User: Which surface of the bacterial protein TabA does this minibinder cover?
Target: MIVDQIKNAELYACISERINKALNYIKRTDFLKMEPGKYEIDDDNIFAIVNNYETKDPAECNFETHKKYIDVQYVAKGVELMGYAPLDNQEVIAPYSEENDITFYKGEKSFTKVDEGMFAIFFPNDVHTPGAKKDNPQSVRKVVVKVKVD
Starting binder: GNKPPAEAREIRARARVPRREMARIAAEYRRAFSRHGDNRYHPEPERIMRRLNAAYDRWRALMDELNA

Structure prediction before any mutation:
Amino acid sequence: MIVDQIKNAELYACISERINKALNYIKRTDFLKMEPGKYEIDDDNIFAIVNNYETKDPAECNFETHKKYIDVQYVAKGVELMGYAPLDNQEVIAPYSEENDITFYKGEKSFTKVDEGMFAIFFPNDVHTPGAKKDNPQSVRKVVVKVKVD
Amino acid sequence: GNKPPAEAREIRARARVPRREMARIAAEYRRAFSRHGDNRYHPEPERIMRRLNAAYDRWRALMDELNA
């Protein structure tokens, strides 16, 4: 797991060319002027999902991994808590879906505040919970750039 | 813990119901998630996930009872 401000994105450029492309896309894009939806960046190798939602109680939030894609998540407006634990012996509550590239879990996790202008990177072994409220529900504009593994 | 065999059998039998519900609801979630693409915040898959979490909580409570 990586969590940082988008202004520091250059520190992570060496991880992979596709992660660097994802971070550069985030830096150059005004997501507040875009419709929610899916946007191709490099065919199915890199694409963005733009959403609006309200944050909710941490107990109601999903706890998930992906096998085929790395998540580069960016908070364009608002703030949320993101849960994290390393993949270990977590209870699987919905098995891996090949179509959706997702597995759902239950388990203990640590929360980090992700403010407007911050990003998080979740690798396939990072079990993560997006969209948790800190205190009261807040409106969030969220970007998830999916980066294909390898 | 060590429970009498008859009591342990009863708890495991009761746990099968929510466990089977979890499997059915997980399949329902996958179909609803696919219908709405990458929009995980659509009300339909969110409602189904709440039902899945409720079934898991019932199953977990029985497993905690079994192992107490």

Expert: It lies across several strands and their neighbouring loops, mainly the target's stretch from Glu91 to Lys106, along with Asn51 to Glu64. Two binder helices and their connecting loop make the contacts. All structures here are predicted, and every effect on binding is computed from them rather than measured.

User: Call the best design so far the parent. What does Ala26→Asp + Phe33→Met + Arg40→Leu do to it?

Expert: The modelled interaction gets weaker. In the parent, these residues touch the target's Ala94, Asn100 and Glu64 respectively, the last through a salt bridge. The variant has no reliable placement, so the responsible mutation cannot be identified.

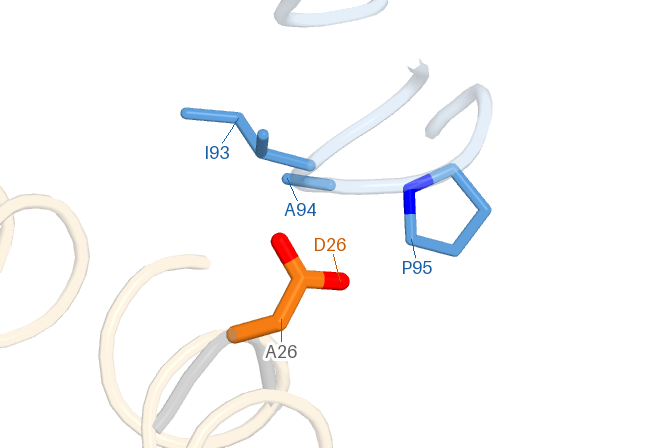
Ala26→Asp is overlaid on the parent's pose near Ile93, Ala94 and Pro95, with the old side chain gray, the new one orange and target residues blue. These views use one predicted model apiece and draw its polar contacts as dashes; the description keeps to bonds found in a majority of the models.

User: And Met49→Glu?

Expert: This is predicted to be harmful. Met49 rests against the target's Phe104, and with glutamate the binding arrangement becomes uncertain. A charged group is probably a poor partner for that nonpolar ring.

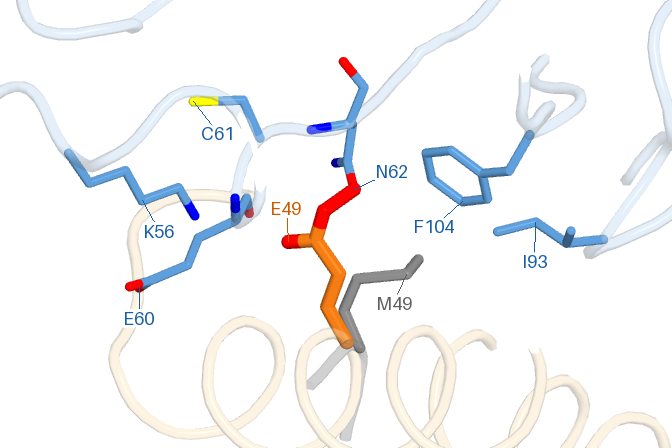
Met49→Glu is shown with the target's Lys56, Asn62 and Phe104.

User: What about Arg30→Met + Glu46→Arg + Asn53→Asp?

Expert: Predicted binding is about unchanged, so the parent stays. Met30 trades the target's Ser97 for Asn100 and Phe104, and Asp53 turns a hydrogen bond with the target's Lys106 into a salt bridge. Arg46 pairs with the target's Glu60, but puts positive charge beside its former partner, Lys56. Gains and losses may cancel.

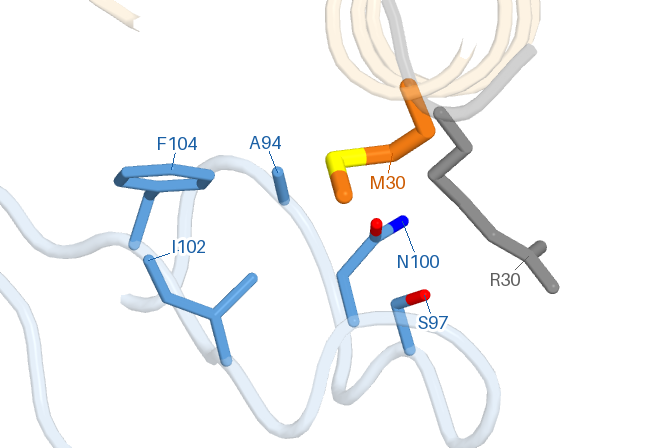
Arg30→Met appears among the target's Ser97, Asn100 and Phe104.

User: How does Arg30→Phe fare?

Expert: It is predicted to bind much more tightly and becomes the parent. Arginine lay against the target's Ser97, whereas the ring also reaches Ala94, Asn100, Ile102 and Phe104, plausibly covering a partly nonpolar patch. The binder's Tyr56 also gains a hydrogen bond to the target's Glu91.

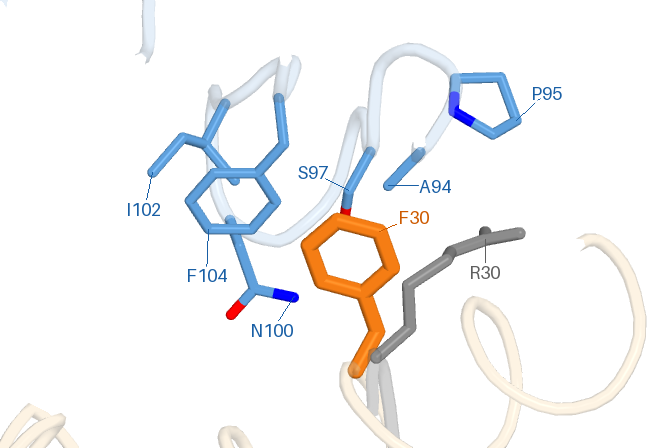
Arg30→Phe is shown with the target's Ala94, Ser97, Asn100, Ile102 and Phe104.

User: What happens with Arg40→Lys?

Expert: The modelled interaction gets much weaker. Both side chains form a salt bridge with the target's Glu64, so the contacts leave the drop unexplained. Keeping the charge is evidently not enough.

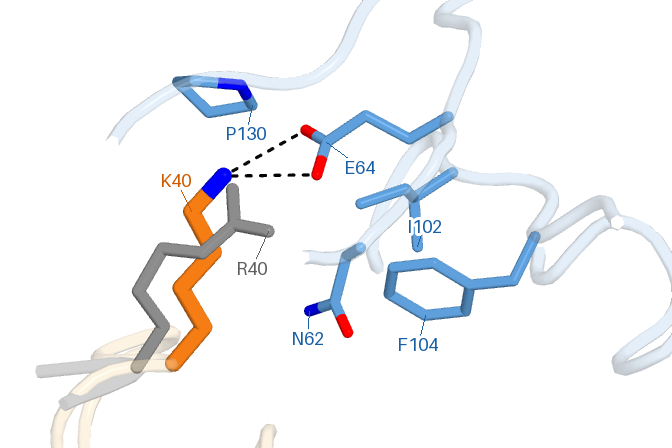
Arg40→Lys is drawn near the target's Asn62, Glu64 and Ile102.

User: And Ala26→Val + Phe33→Trp + Asp38→Glu?

Expert: This is expected to be a weaker binder. Val26 still meets the target's Ala94, Trp33 shifts from the target's Asn100 to Ile102, and Glu38 only grazes the target's Lys38. Elsewhere, the binder's Phe30, Ser34 and Leu52 lose the target's Ala94, Glu99 and Ile93 respectively. The added bulk may unsettle the fit.

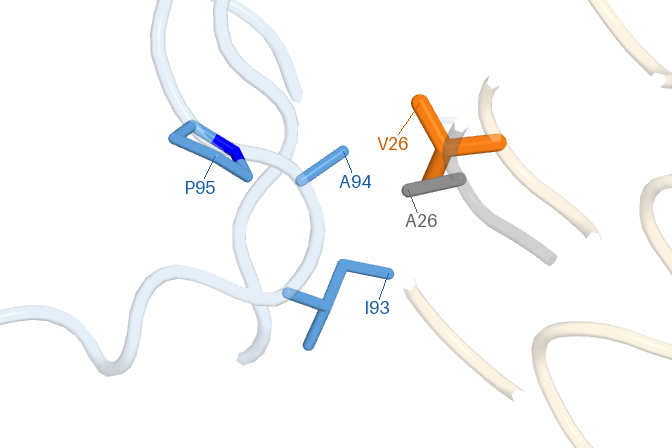
Ala26→Val appears beside the target's Ile93, Ala94 and Pro95.

User: What about Phe30→Asn + Arg40→Thr + Glu46→Arg?

Expert: Together they are predicted to be very harmful. All three new side chains merely brush the target. The ring's packing disappears, as do the salt bridges to the target's Glu64 and Lys56, and the binder's Arg60 loses its pairing with the target's Glu91. The trial cannot separate these losses.

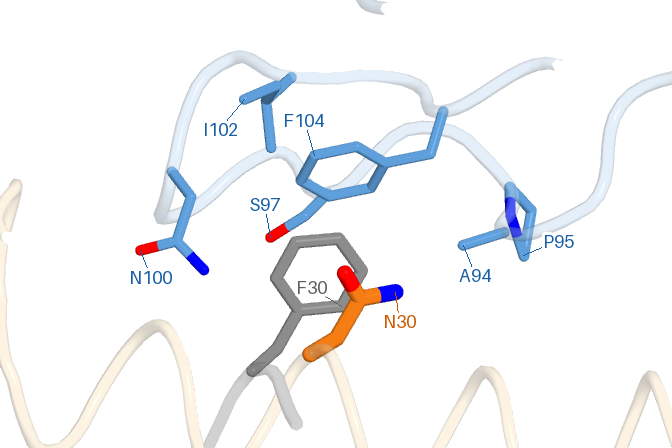
Phe30→Asn is shown with the target's Pro95, Ser97, Asn100 and Phe104.

User: How does Met22→Leu do?

Expert: It is predicted to bind far more weakly. Met22 leans on the target's Ile93, and the leucine variant has no dependable pose. Both are hydrophobic, so methionine's unbranched, flexible shape may be what matters.

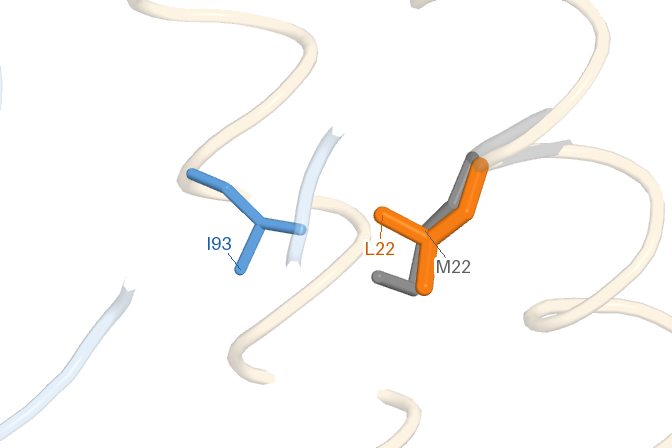
Met22→Leu is drawn beside the target's Ile93.

User: And Arg60→Ile?

Expert: A much weaker binder is expected. Isoleucine cannot make Arg60's salt bridge to the target's Glu91, and the complex is no longer placed with confidence. That suggests the charge pair helps secure this end of the second helix.

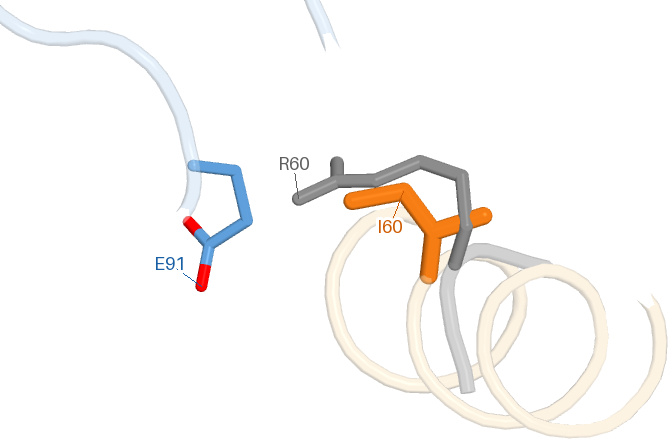
Arg60→Ile appears with the target's Glu91.

User: What does Phe30→Asn do alone?

Expert: It is predicted to be harmless, though no improvement, so Phe30 stays. The ring's broad packing gives way to a backbone hydrogen bond with the target's Asn100, and the binder's Asp38 now touches the target's Lys38. These may compensate. The earlier triple's decline therefore probably required its other mutations.

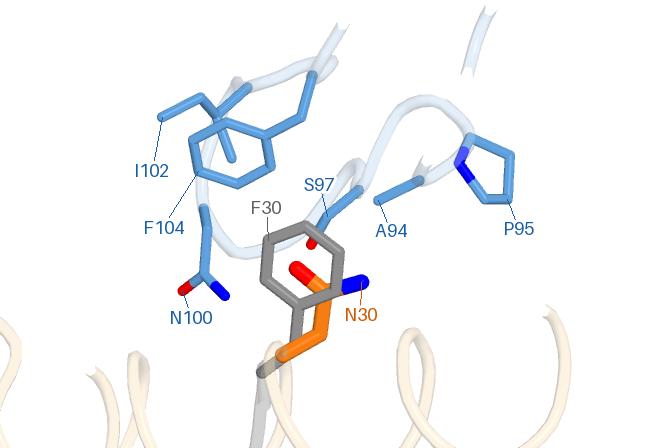
Phe30→Asn is drawn among the target's Ala94, Asn100, Ile102 and Phe104.

User: What about Met49→Ser?

Expert: Modelled binding weakens sharply. Met49 packs against the target's Asn62 and Phe104 in this parent, and serine leaves the pose unresolved. Taken with the glutamate result, this suggests a need for a long, nonpolar side chain.

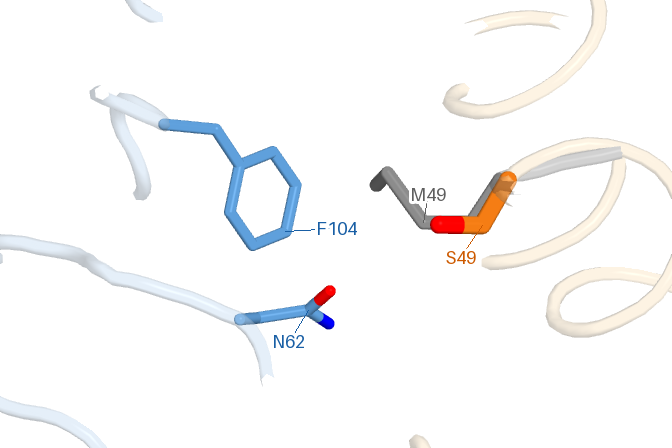
Met49→Ser is overlaid on the parent's pose near the target's Asn62 and Phe104.

User: And Met22→Tyr?

Expert: This is predicted to be very harmful. A rigid ring replaces the flexible chain against the target's Ile93, and no trustworthy complex emerges. As with leucine, shape is a plausible cause.

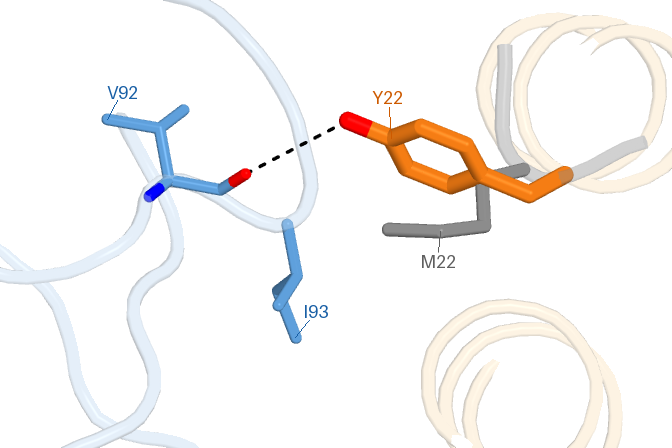
Met22→Tyr is shown beside the target's Val92 and Ile93.

User: How does Phe30→Leu fare?

Expert: It is expected to be a far weaker binder. Phe30 spans the target's surface from Ala94 to Phe104, while the leucine variant has no convincing placement. Since asparagine is tolerated, losing the ring cannot be the whole explanation. Leucine may offer neither flat packing nor polar compensation.

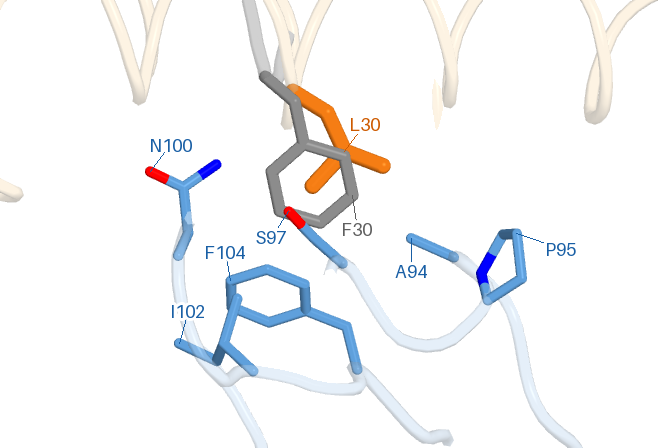
Phe30→Leu appears among the target's Ala94, Ser97, Ile102 and Phe104.

User: What about Ala26→Arg + Ser34→Ile + Tyr56→Glu?

Expert: The modelled interaction gets much weaker, and the pose is uncertain. Arginine adds bulk by the target's Ala94, and isoleucine lacks the hydroxyl for bonding to the target's Glu99. Glutamate removes a ring lying against the target's Glu91, Ile93 and Lys106, and might repel Glu91. Any of these could contribute.

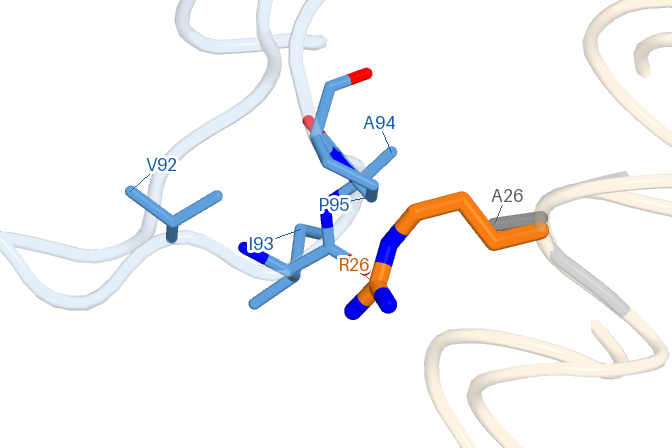
Ala26→Arg is overlaid on the parent's pose near the target's Ile93, Ala94 and Pro95.

User: And Phe30→Tyr + Phe33→Leu + Tyr41→Trp?

Expert: This variant is predicted to bind more tightly and becomes the parent. Tyr30 keeps the ring's packing and adds hydrogen bonds to the target's backbone at Ala94, Pro95 and Ile102. Leu33 still touches the target's Asn100, which gains a hydrogen bond from the binder's Asp38. Trp41 retains the target's Asn51 and Tyr53 and also reaches Pro130. The new hydroxyl and broader ring both look useful, but neither is tested alone.

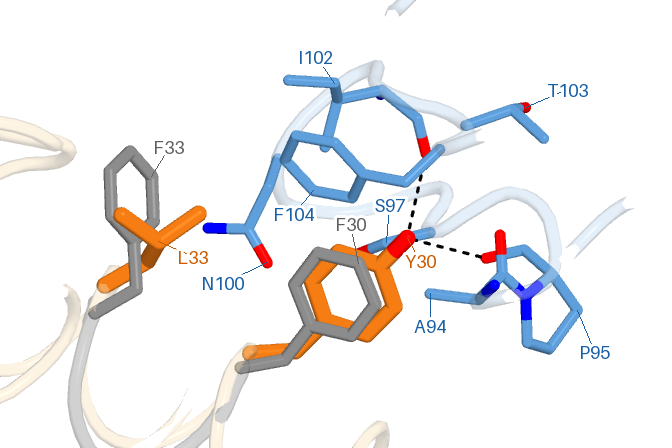
Phe30→Tyr + Phe33→Leu are shown with the target's Ala94, Pro95, Asn100 and Ile102.

User: What does Trp59→Tyr do?

Expert: It is predicted to be neutral, and Trp59 stays. Tryptophan rests on the target's Glu91, which tyrosine hardly reaches, so that packing seems to contribute little.

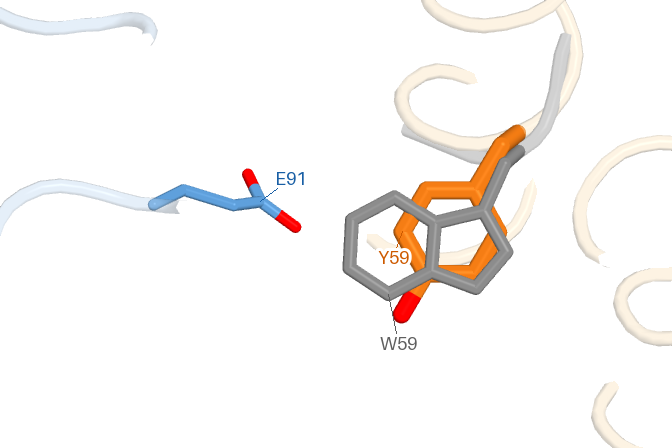
Trp59→Tyr is drawn beside the target's Glu91.

User: And Arg40→Gln?

Expert: The modelled interaction gets stronger, making this the parent. Arginine had a salt bridge to the target's Glu64 and packed against Ile102. Glutamine instead hydrogen-bonds to the target's Asn62 and Glu64 and lies against Phe104. Its amide can both donate and accept hydrogen bonds, so given the lysine result, bonding geometry probably matters more than charge.

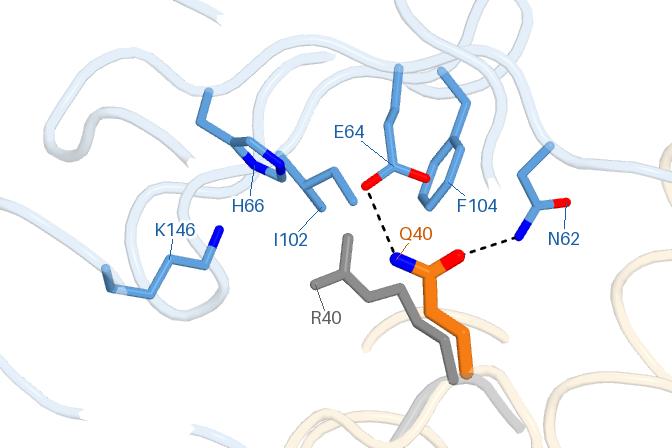
Arg40→Gln appears with the target's Asn62, Glu64, Ile102 and Phe104.

User: What about Met22→Tyr + Tyr30→Asn + Asp38→Met?

Expert: Predicted binding is far weaker. Tyr22 does contact the target's Ile93 here, although that mutation alone was very harmful in an earlier parent. Asn30 bonds to the target's Asn100 but gives up tyrosine's backbone bonds and most of its packing. Met38 touches the target's Asn100 and Ile102, at the cost of a salt bridge to the target's Lys38 and a hydrogen bond to Asn100. Each mutation's share is unclear.

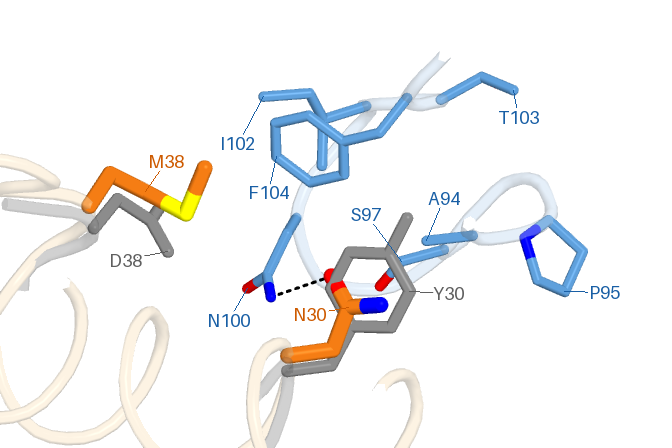
Tyr30→Asn + Asp38→Met are shown with the target's Ser97, Asn100 and Ile102.

User: Which design comes out best overall?

Expert: The one carrying Arg30→Tyr + Phe33→Leu + Arg40→Gln + Tyr41→Trp. It has a confidently modelled interface and is predicted to bind much more tightly than the starting design.
Final binder: GNKPPAEAREIRARARVPRREMARIAAEYYRALSRHGDNQWHPEPERIMRRLNAAYDRWRALMDELNA

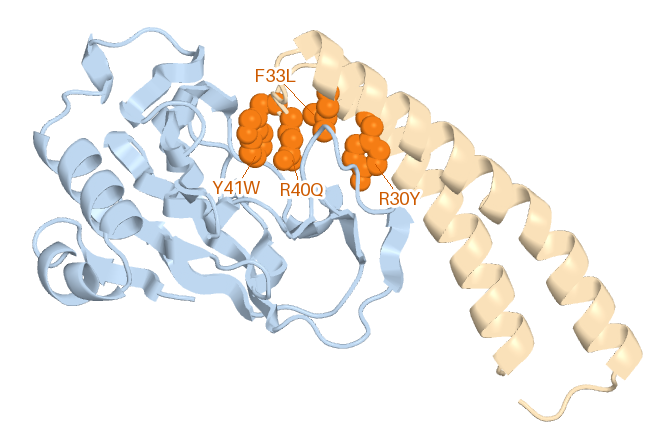
The whole final complex shows the target in pale blue and the binder in pale orange, with side chains that differ from the start as orange spheres.

User: So what does this target want from a binder?

Expert: The predictions favor an aromatic ring at binder position 30, covering the target's Ala94, Ile102 and Phe104. The best design uses tyrosine, which also bonds to the backbone, while asparagine alone matches phenylalanine. They favor methionine at binder positions 22 and 49, against the target's Ile93 and Phe104, glutamine at 40 for the target's Asn62 and Glu64, and arginine at 60 for the target's Glu91.

The binder's small Ala26, polar Ser34 and Asp38, negative Glu46, and aromatic Trp41 and Tyr56 complete much of the interface, but their support comes only from combined mutations. Binder position 59 tolerates a smaller ring.

The predictions argue against leucine or tyrosine at 22, leucine at 30, lysine at 40, glutamate or serine at 49, and isoleucine at 60. Several of those look conservative, so matching charge or hydrophobicity is a poor guide here unless shape and hydrogen bonding also fit.